Client: The target is a peptidase S24/S26A/S26B/S26C domain-containing protein from Sphingobacterium.

Target sequence: MLKLTTTPSKSNVKAKCHYFEAQGNSMNNGKIYNAITDGMVLQCSEVPKDEWSAKIPELIAFSCVFMMYDGDIILKSVYYVSQDCKTITLRSLNSNKKEYPDFEIELANVRTVYIVDKRVI

Starting nanobody, numbered sequentially: QVQLQESGGGLVQAGGSLRLSCAASGSTDSIYYMGWYRQAPGKEREFVAAILRDGRAYYADSVKGRFTISRDNAKNTVYLQMNSLKPEDTAVYYCAVVNEDELGILYWGQGTQVTVSS

Here is the predicted structure of the unmutated complex.
């Protein structure tokens, strides 16, 4: 299982904007226009928890950051959301499925969900 | 690379129905996500509905119960049946697709105008 670890960013003028530094190659698909490479800074927006059931299904095919209650910070694309919105299947943009396999998370284990808005560096 | 051609937009009275179509051509063997978005004047583009290769569908809350998305995998075509239309549904509707081997990359259509008069 691959983990993305980054330094939590400070709030900027917009209260929901956070910055994360990507680590590793799981989100590097080799395409310059959307690859997320090691050390790249990401500008992210929090999805308020009371909006998860409505918003998370809208994030299929987009990159998100999941902060887990166990301390893990996961950067992946949303591949699938269960119909009851309790589980999410995550996929790496890197197509090497042996090194970066898909995996499922339970939203009950997630503290915070962020949408990746753009790559900063 | 995928080319998208939308059709079926137009002018309709409130309470009426329209059916949008979007045909995908080009490199279509790996399309797993097909969806509809809309953009009203002066607003951001917003999600409407999406359907995965296995037929699982997702809807924005504002359209649940009124809109139905479907797809024909043999024709690589996605449809949006829009019933009980409201003036608030007035927008340019865009088709979007994602190839499974290019996650994070949306291919967009040119858009089709839907206008709902009161």
């Amino acid at each position: 299982m691959l983990k993305l670890t980054t330094t939590p960013s400070k709030s900027n003028v917009k209260a929901k904007c956070h910055y994360f530094e990507a680590q590793g190659n799981s989100m590097n698909n080799g395409k310059i226009y959307n690859a997320i490479t090691d050390g790249m800074v990401l500008q992210c927006s929090e999805v308020p928890k009371d909006e998860w059931s409505a918003k998370i299904p809208e994030l299929i095919a987009f990159s998100c950051v999941f902060m887990m209650y166990d301390g893990d910070i996961i950067l992946k694309s949303v591949y699938y959301v269960s119909q009851d919105c309790k589980t999410i299947t995550l996929r790496s943009l890197n197509s090497n499925k042996k090194e970066y396999p898909d995996f499922e998370i339970e939203l009950a284990n997630v503290r915070t969900v962020y949408i990746v808005d753009k790559r900063v560096i | 690379q995928v080319q998208l051609q939308e059709s079926g937009g137009g002018l309709v009275q409130a309470g009426g129905s329209l059916r949008l179509s979007c045909a995908a051509s080009g490199s279509t063997d790996s399309i797993y996500y097909m969806g509809w978005y809309r953009q009203a004047p002066g607003k951001e583009r917003e999600f409407v509905a999406a359907i995965l290769r296995d037929g699982r569908a997702y809807y924005a809350d504002s359209v649940k119960g009124r809109f139905t998305i479907s797809r024909d995998n043999a024709k690589n075509t996605v449809y949006l049946q829009m019933n009980s239309l409201k003036p608030e549904d007035t927008a340019v509707y865009y088709c979007a697709v994602v190839n499974e081997d290019e996650l994070g990359i949306l291919y967009w259509g040119q858009g089709t105008q839907v206008t709902v008069s009161s």

Consultant: All structures and effects here come from computer prediction, and real binding may differ.

Client: What does L106F do? This CDR3 leucine rests against target F62.

Consultant: The mutant outperforms the start in silico and becomes the reference. F106 keeps that contact and adds target A61, so the broader ring probably covers this hydrophobic patch better.

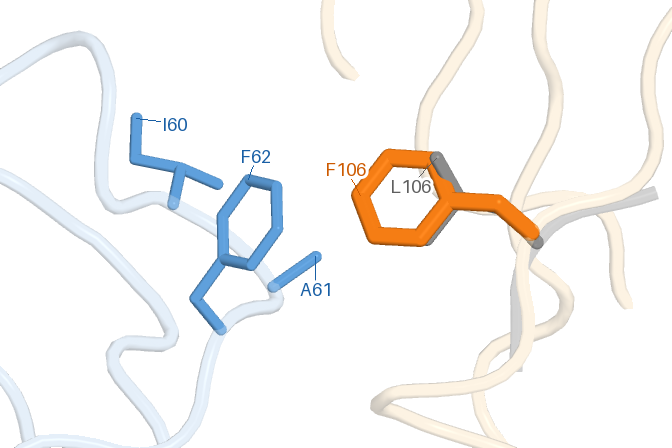
L106F beside target I60, A61 and F62, with the old side chain gray, the new orange and the target blue. Each close-up shows one of several predicted models, with close polar atoms joined by dashes; the text counts only contacts that most of the models share.

Client: And R56D with L103F? In CDR2, R56 lies against target Y80, while L103 in CDR3 touches target S77 and R91.

Consultant: Predicted binding is improved, and both swaps carry forward. D56 hydrogen-bonds to target Y80 and reaches Q83. F103 adds target A61, V78 and Y79, though binder G104 loses a backbone hydrogen bond to A61. Either the new polar bond or the wider packing could explain the gain.

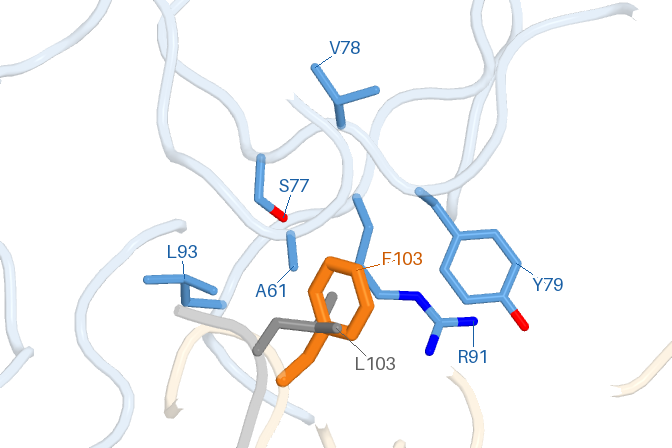
L103F with target A61, S77, V78, Y79 and R91.

Client: What about E102D and G104S in CDR3? E102 forms a salt bridge with target K31, and G104 grazes target N34, A61 and L93.

Consultant: This ranks far worse. The nanobody docks differently, with D102 pairing with target K118 and S104 against target D117. Those contacts don't explain why it moves.

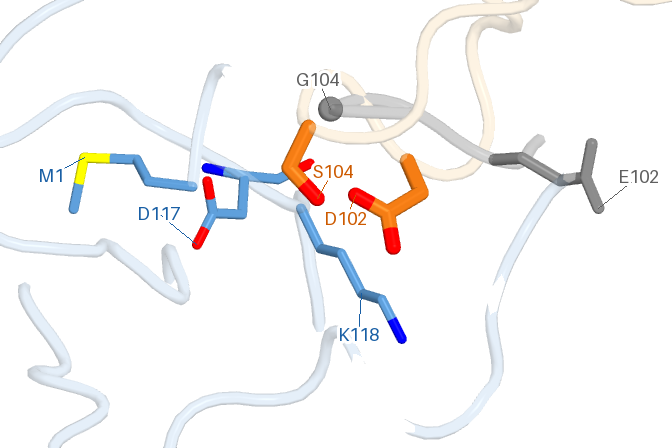
E102D and G104S near target M1, D117 and K118, with the reference overlaid.

Client: Suppose G104S comes with S30N instead, at a CDR1 position without steady target contact?

Consultant: Predicted binding is essentially unchanged, so the reference stays. N30 makes no lasting contact either, while S104 hydrogen-bonds to target N34 and touches L93. Serine can apparently fit here.

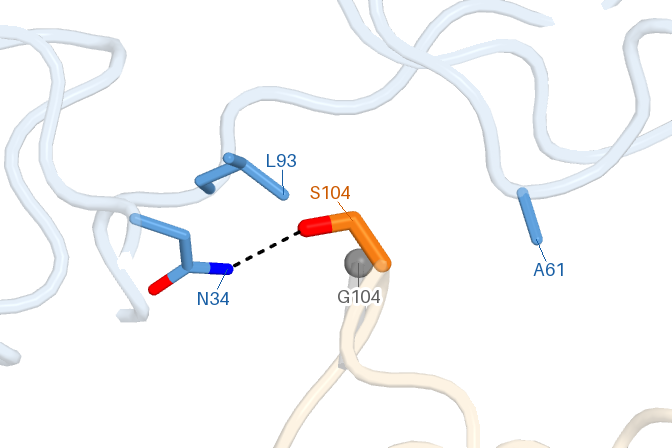
G104S among target N34, A61 and L93.

Client: How about Y32M, D54Q, E100Q and F103I? Y32 in CDR1 packs against target Y79 and hydrogen-bonds to its backbone, and D54 in CDR2 skims target Y80. E100 in CDR3 hydrogen-bonds to Y79 and pairs with target R91, while F103 covers the patch between A61 and R91.

Consultant: The combination is predicted to be very damaging. M32 keeps the packing without the hydrogen bond, and neutral Q100 loses the salt bridge and most of its contact. I103 trades target V78 for L93, and Q54 stays peripheral. The lost polar bonds are plausible causes, though none is isolated.

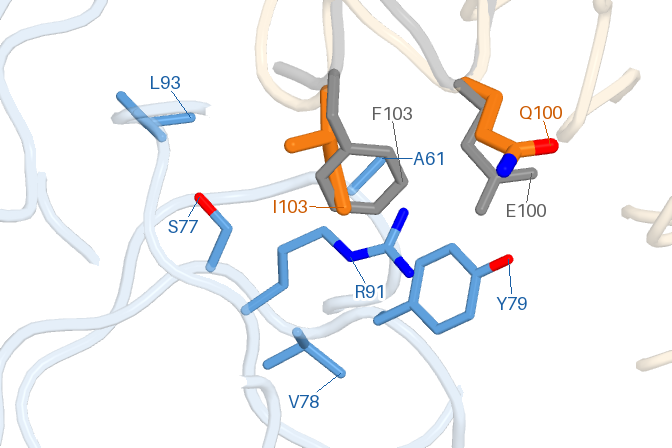
F103I and E100Q with target A61, V78, Y79, R91 and L93.

Client: And Y58W with E100Y? Y58 in CDR2 touches target P57, I60 and V81, hydrogen-bonding to the V81 backbone. E100 bonds to target Y79 and R91.

Consultant: It underperforms badly in silico. W58 keeps target P57 and I60 but trades V81 for Y80, and Y100 merely packs against Y79 and R91. The rings seem unable to make up for the lost hydrogen bonds and charge pair.

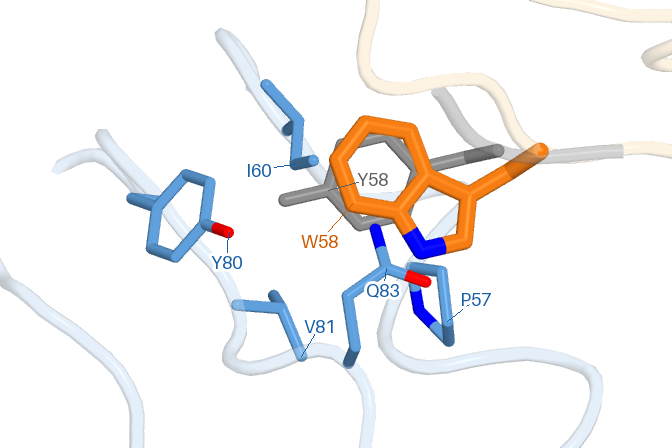
Y58W with target P57, I60, Y80 and V81.

Client: What happens with A57N, where CDR2 just brushes target Q83?

Consultant: The swap is predicted to be tolerated, without gain, so it isn't kept. N57 remains at the fringe, which probably explains that. Binder E102 also loses its salt bridge to target K31, at no evident cost.

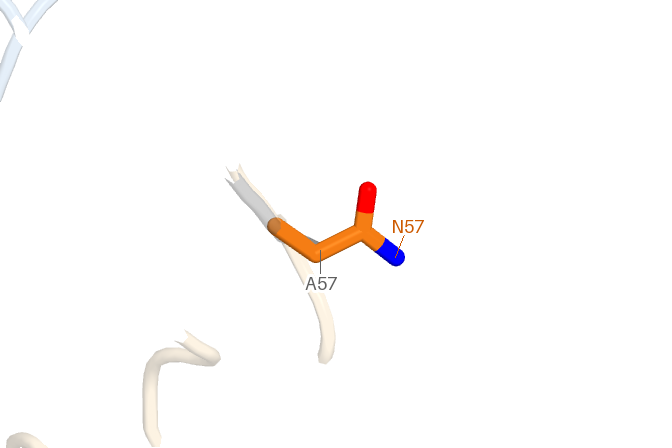
A57N, with no target residue close enough to draw.

Client: Consider R53L, D56H, F103T and F106Y. R53 in CDR2 grazes target Y79, D56 bonds to Y80, F103 covers its patch, and F106 rests on target A61 and F62.

Consultant: Predicted binding is sharply reduced. H56 preserves the contacts, Y106 adds a hydrogen bond to the target I60 backbone, and L53 loses touch. T103 reaches only target L93, and binder Y32 loses its hydrogen bond. I suspect threonine is too small and polar for the patch.

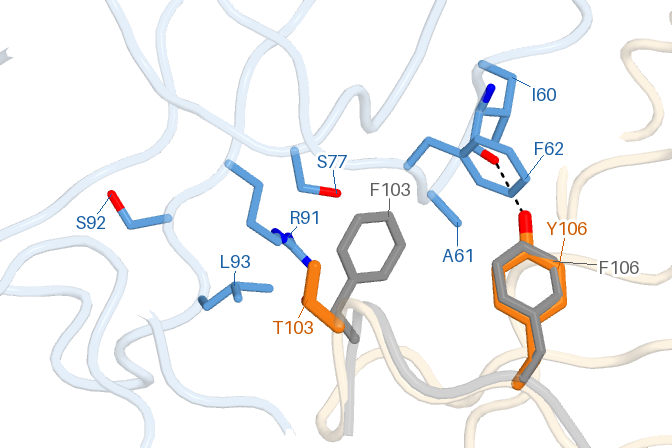
F103T and F106Y near target I60, A61, F62, R91 and L93.

Client: What of Y32L, R53G, E100D and F103L? All four original residues meet target Y79, R53 only faintly, and E100 and F103 also contact R91.

Consultant: The mutant ranks much worse, with no reliable binding arrangement to inspect. Leucine lacks Y32's hydroxyl and glycine could loosen CDR2, but the blame can't be assigned.

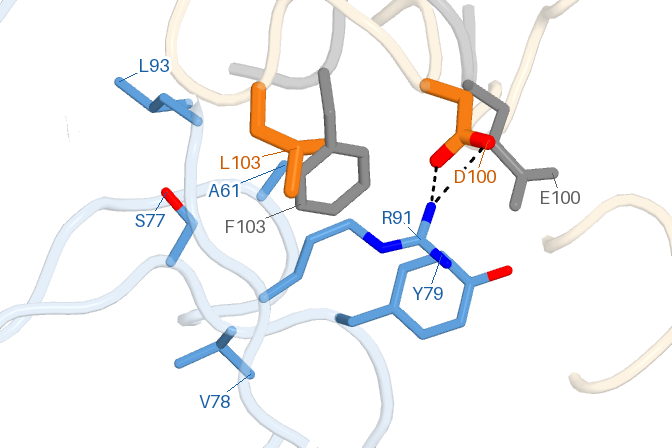
F103L and E100D with target A61, S77, Y79 and R91.

Client: And Y58Q with G104L? Y58 lies across target P57, I60 and V81, while G104 sits lightly by target N34, A61 and L93.

Consultant: These are predicted to be severely damaging, and the placement becomes uncertain. Glutamine may forfeit the ring's packing, or leucine may crowd CDR3.

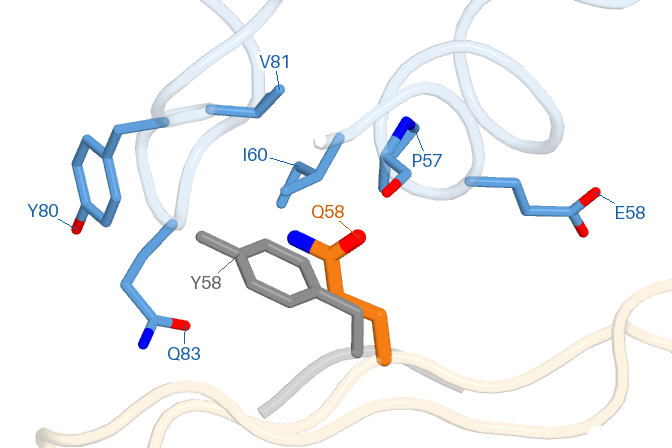
Y58Q with target P57, I60, Y80 and V81.

Client: How do L52I and F103E fare? L52 in CDR2 contacts target I60 and Y80, and F103's patch includes the positively charged R91.

Consultant: They underperform by a wide margin in silico. E103 forms salt bridges with target R91 and K97 but abandons A61, S77, V78 and Y79. I52 loses target I60, and binder E100 lets go of Y79. The new charge pairs seem a poor exchange for that packing.

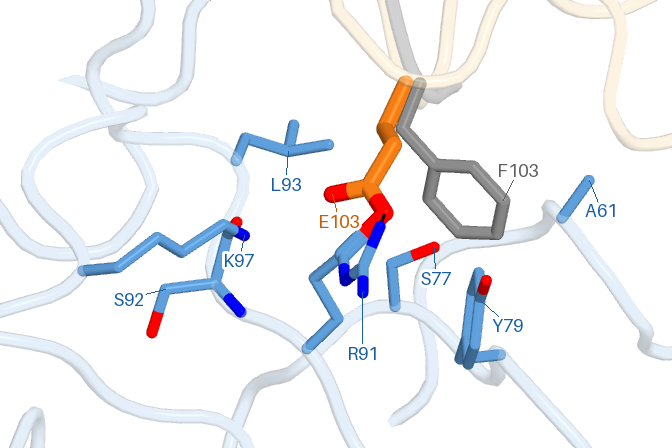
F103E near target A61, Y79, R91, L93 and K97.

Client: What about Y32A and G104P? Y32 holds target Y79, and G104 is the flexible residue near target A61.

Consultant: Predicted binding is greatly reduced, with no dependable placement. Alanine removes both ring and hydroxyl, while proline restricts the backbone and removes its NH. Either could be responsible.

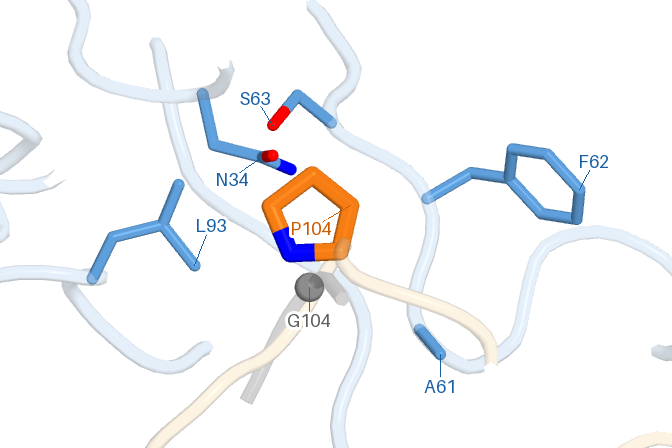
G104P overlaid on the reference complex, near target N34, A61 and L93.

Client: Take D54G, E100D, E102D and I105Y. D54 skims target Y80, E100 bonds to Y79 and R91, E102 pairs with K31, and I105 in CDR3 touches target K31 and N34.

Consultant: This ranks better and becomes the reference with all four swaps. D100 keeps its hydrogen bond and salt bridge, and its backbone now bonds to target R91. D102 retains K31 and hydrogen-bonds to target Y33, which Y105 also packs against. G54 has no steady contact. The added bonds and ring packing may share the credit. Both aspartates appeared in poorly ranked mutants, so their context seems to matter.

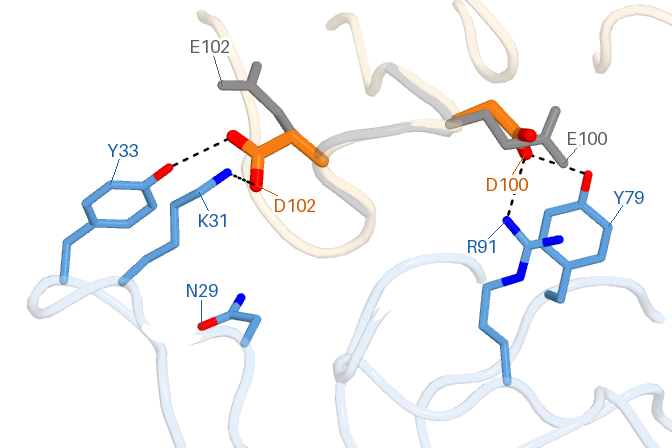
E100D and E102D with target K31, Y33, Y79 and R91.

Client: From there, what about Y32I, Y33M, D102M and F103W? Y32 holds target Y79, the binder's Y33 in CDR1 touches target I60, D102 bonds to target K31 and Y33, and F103 covers its patch.

Consultant: It underperforms in silico. W103 reaches target I60 and hydrogen-bonds to the V78 backbone, and M33 keeps I60. But I32 hardly meets Y79, and M102 only packs against target Y33. Those lost bonds may outweigh anything tryptophan adds.

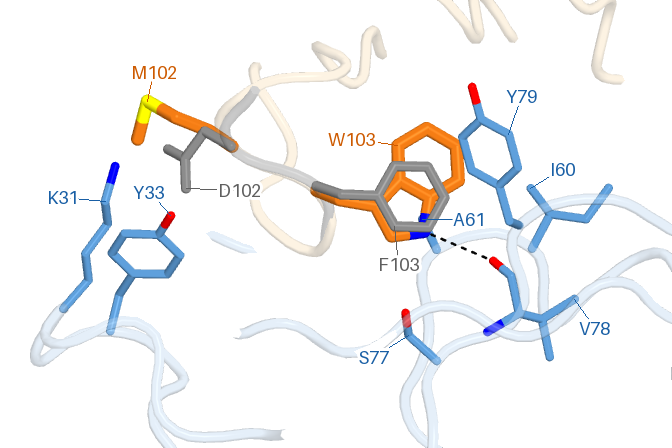
F103W and D102M with target K31, Y33, I60, V78 and Y79.

Client: And Y105F alone, where the tyrosine leans on target Y33?

Consultant: Predicted binding is about the same, and the reference stands. F105 makes the same contact, suggesting the hydroxyl is dispensable.

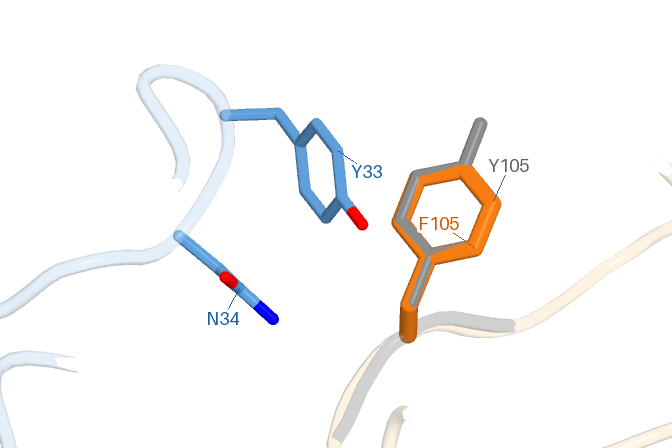
Y105F beside target Y33 and N34.

Client: What if F103P and Y105L replace the rings on the Y79 patch and target Y33?

Consultant: That ranks worse. L105 still touches target Y33, but P103 reaches only target R91 and L93. Binder Y32 loses its hydrogen bond, and L52 and D56 each lose a contact. Proline probably leaves the patch uncovered and may distort the loop.

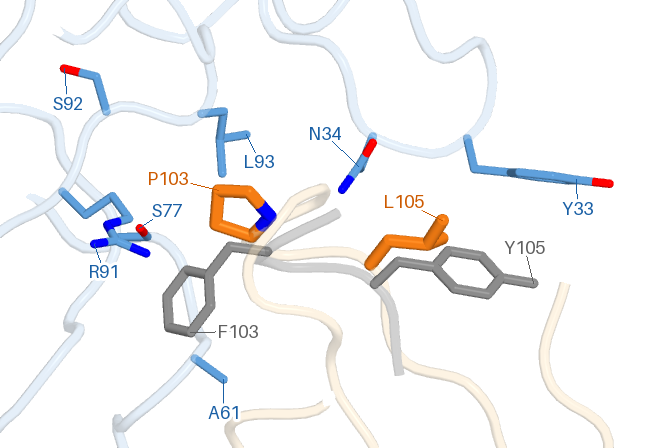
F103P and Y105L near target Y33, A61, R91 and L93.

Client: And F103L by itself, restoring leucine against target A61, S77, V78, Y79 and R91?

Consultant: It is predicted to be tolerated, with no advantage, so F103 stays. L103 loses target A61 and V78, but its backbone bonds to target N34, and binder G104 regains its backbone bond to A61. These may compensate for the smaller surface. It also cautions against crediting phenylalanine alone for the earlier gain with R56D.

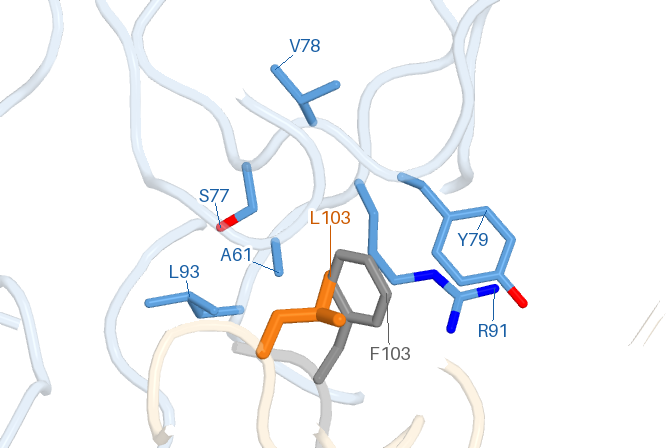
F103L with target A61, S77, V78, Y79 and R91.

Client: How about Y32W, L52V, D56L and F103I? Y32 and D56 hydrogen-bond to target Y79 and Y80 respectively, L52 touches I60 and Y80, and F103 covers its patch.

Consultant: Predicted binding is reduced. W32 spreads onto target I60 and A61, and L56 keeps its packing, but both hydrogen bonds disappear. V52 loses target I60, and I103 loses S77 and V78. Extra hydrophobic surface apparently doesn't offset these losses.

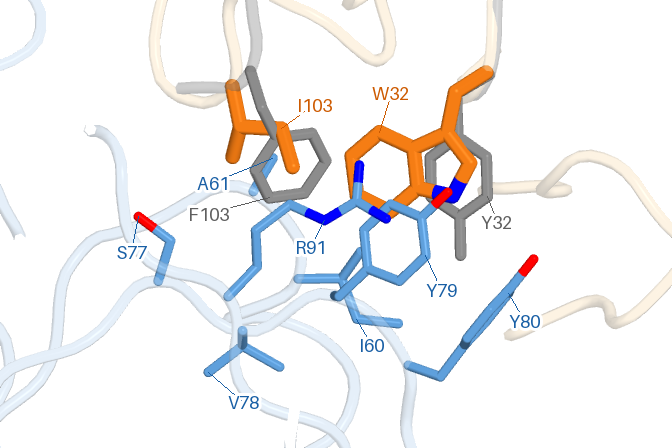
F103I and Y32W with target I60, A61, Y79 and R91.

Client: Which design comes out best overall?

Consultant: The one carrying D54G, R56D, E100D, E102D, L103F, I105Y and L106F. It ranks far better than the start, with a confidently predicted interface.

Its sequence: QVQLQESGGGLVQAGGSLRLSCAASGSTDSIYYMGWYRQAPGKEREFVAAILRGGDAYYADSVKGRFTISRDNAKNTVYLQMNSLKPEDTAVYYCAVVNDDDFGYFYWGQGTQVTVSS

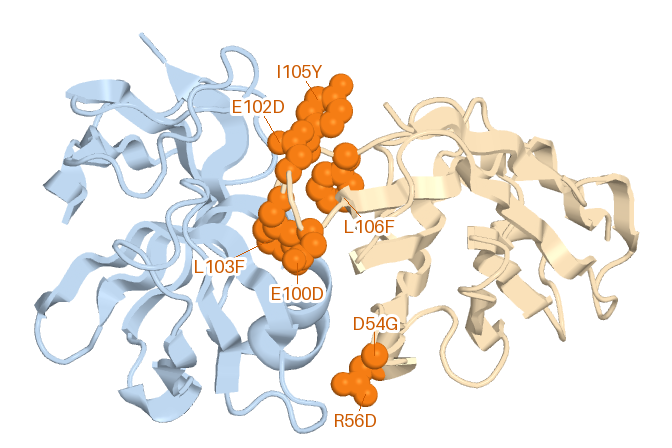
The final complex, with the target pale blue, the binder pale orange and changed side chains as orange spheres.

Client: So what does this target want from a binder?

Consultant: The predictions favor hydrophobic packing combined with hydrogen bonds around the target's S77–V81 strand and its I60–F62 stretch. On the binder, that means tyrosines at 32 and 58 bonding to the backbones of target Y79 and V81, leucine at 52, and a hydrogen-bonding residue such as aspartate at 56 for target Y80.

In CDR3, they favor an acid at 100 for target R91 and Y79, phenylalanine or leucine at 103, glycine or serine at 104, and phenylalanine at 106 over target A61 and F62. Aspartate at 102 and an aromatic ring at 105 suit target Y33. Binder positions 30 and 57 appear to matter little.

Avoid replacing Y32 or Y58, removing the charge at 100, putting threonine, glutamate or proline at 103, or putting leucine or proline at 104. Each of those swaps came with others, so these cautions are inferences from how whole mutants rank.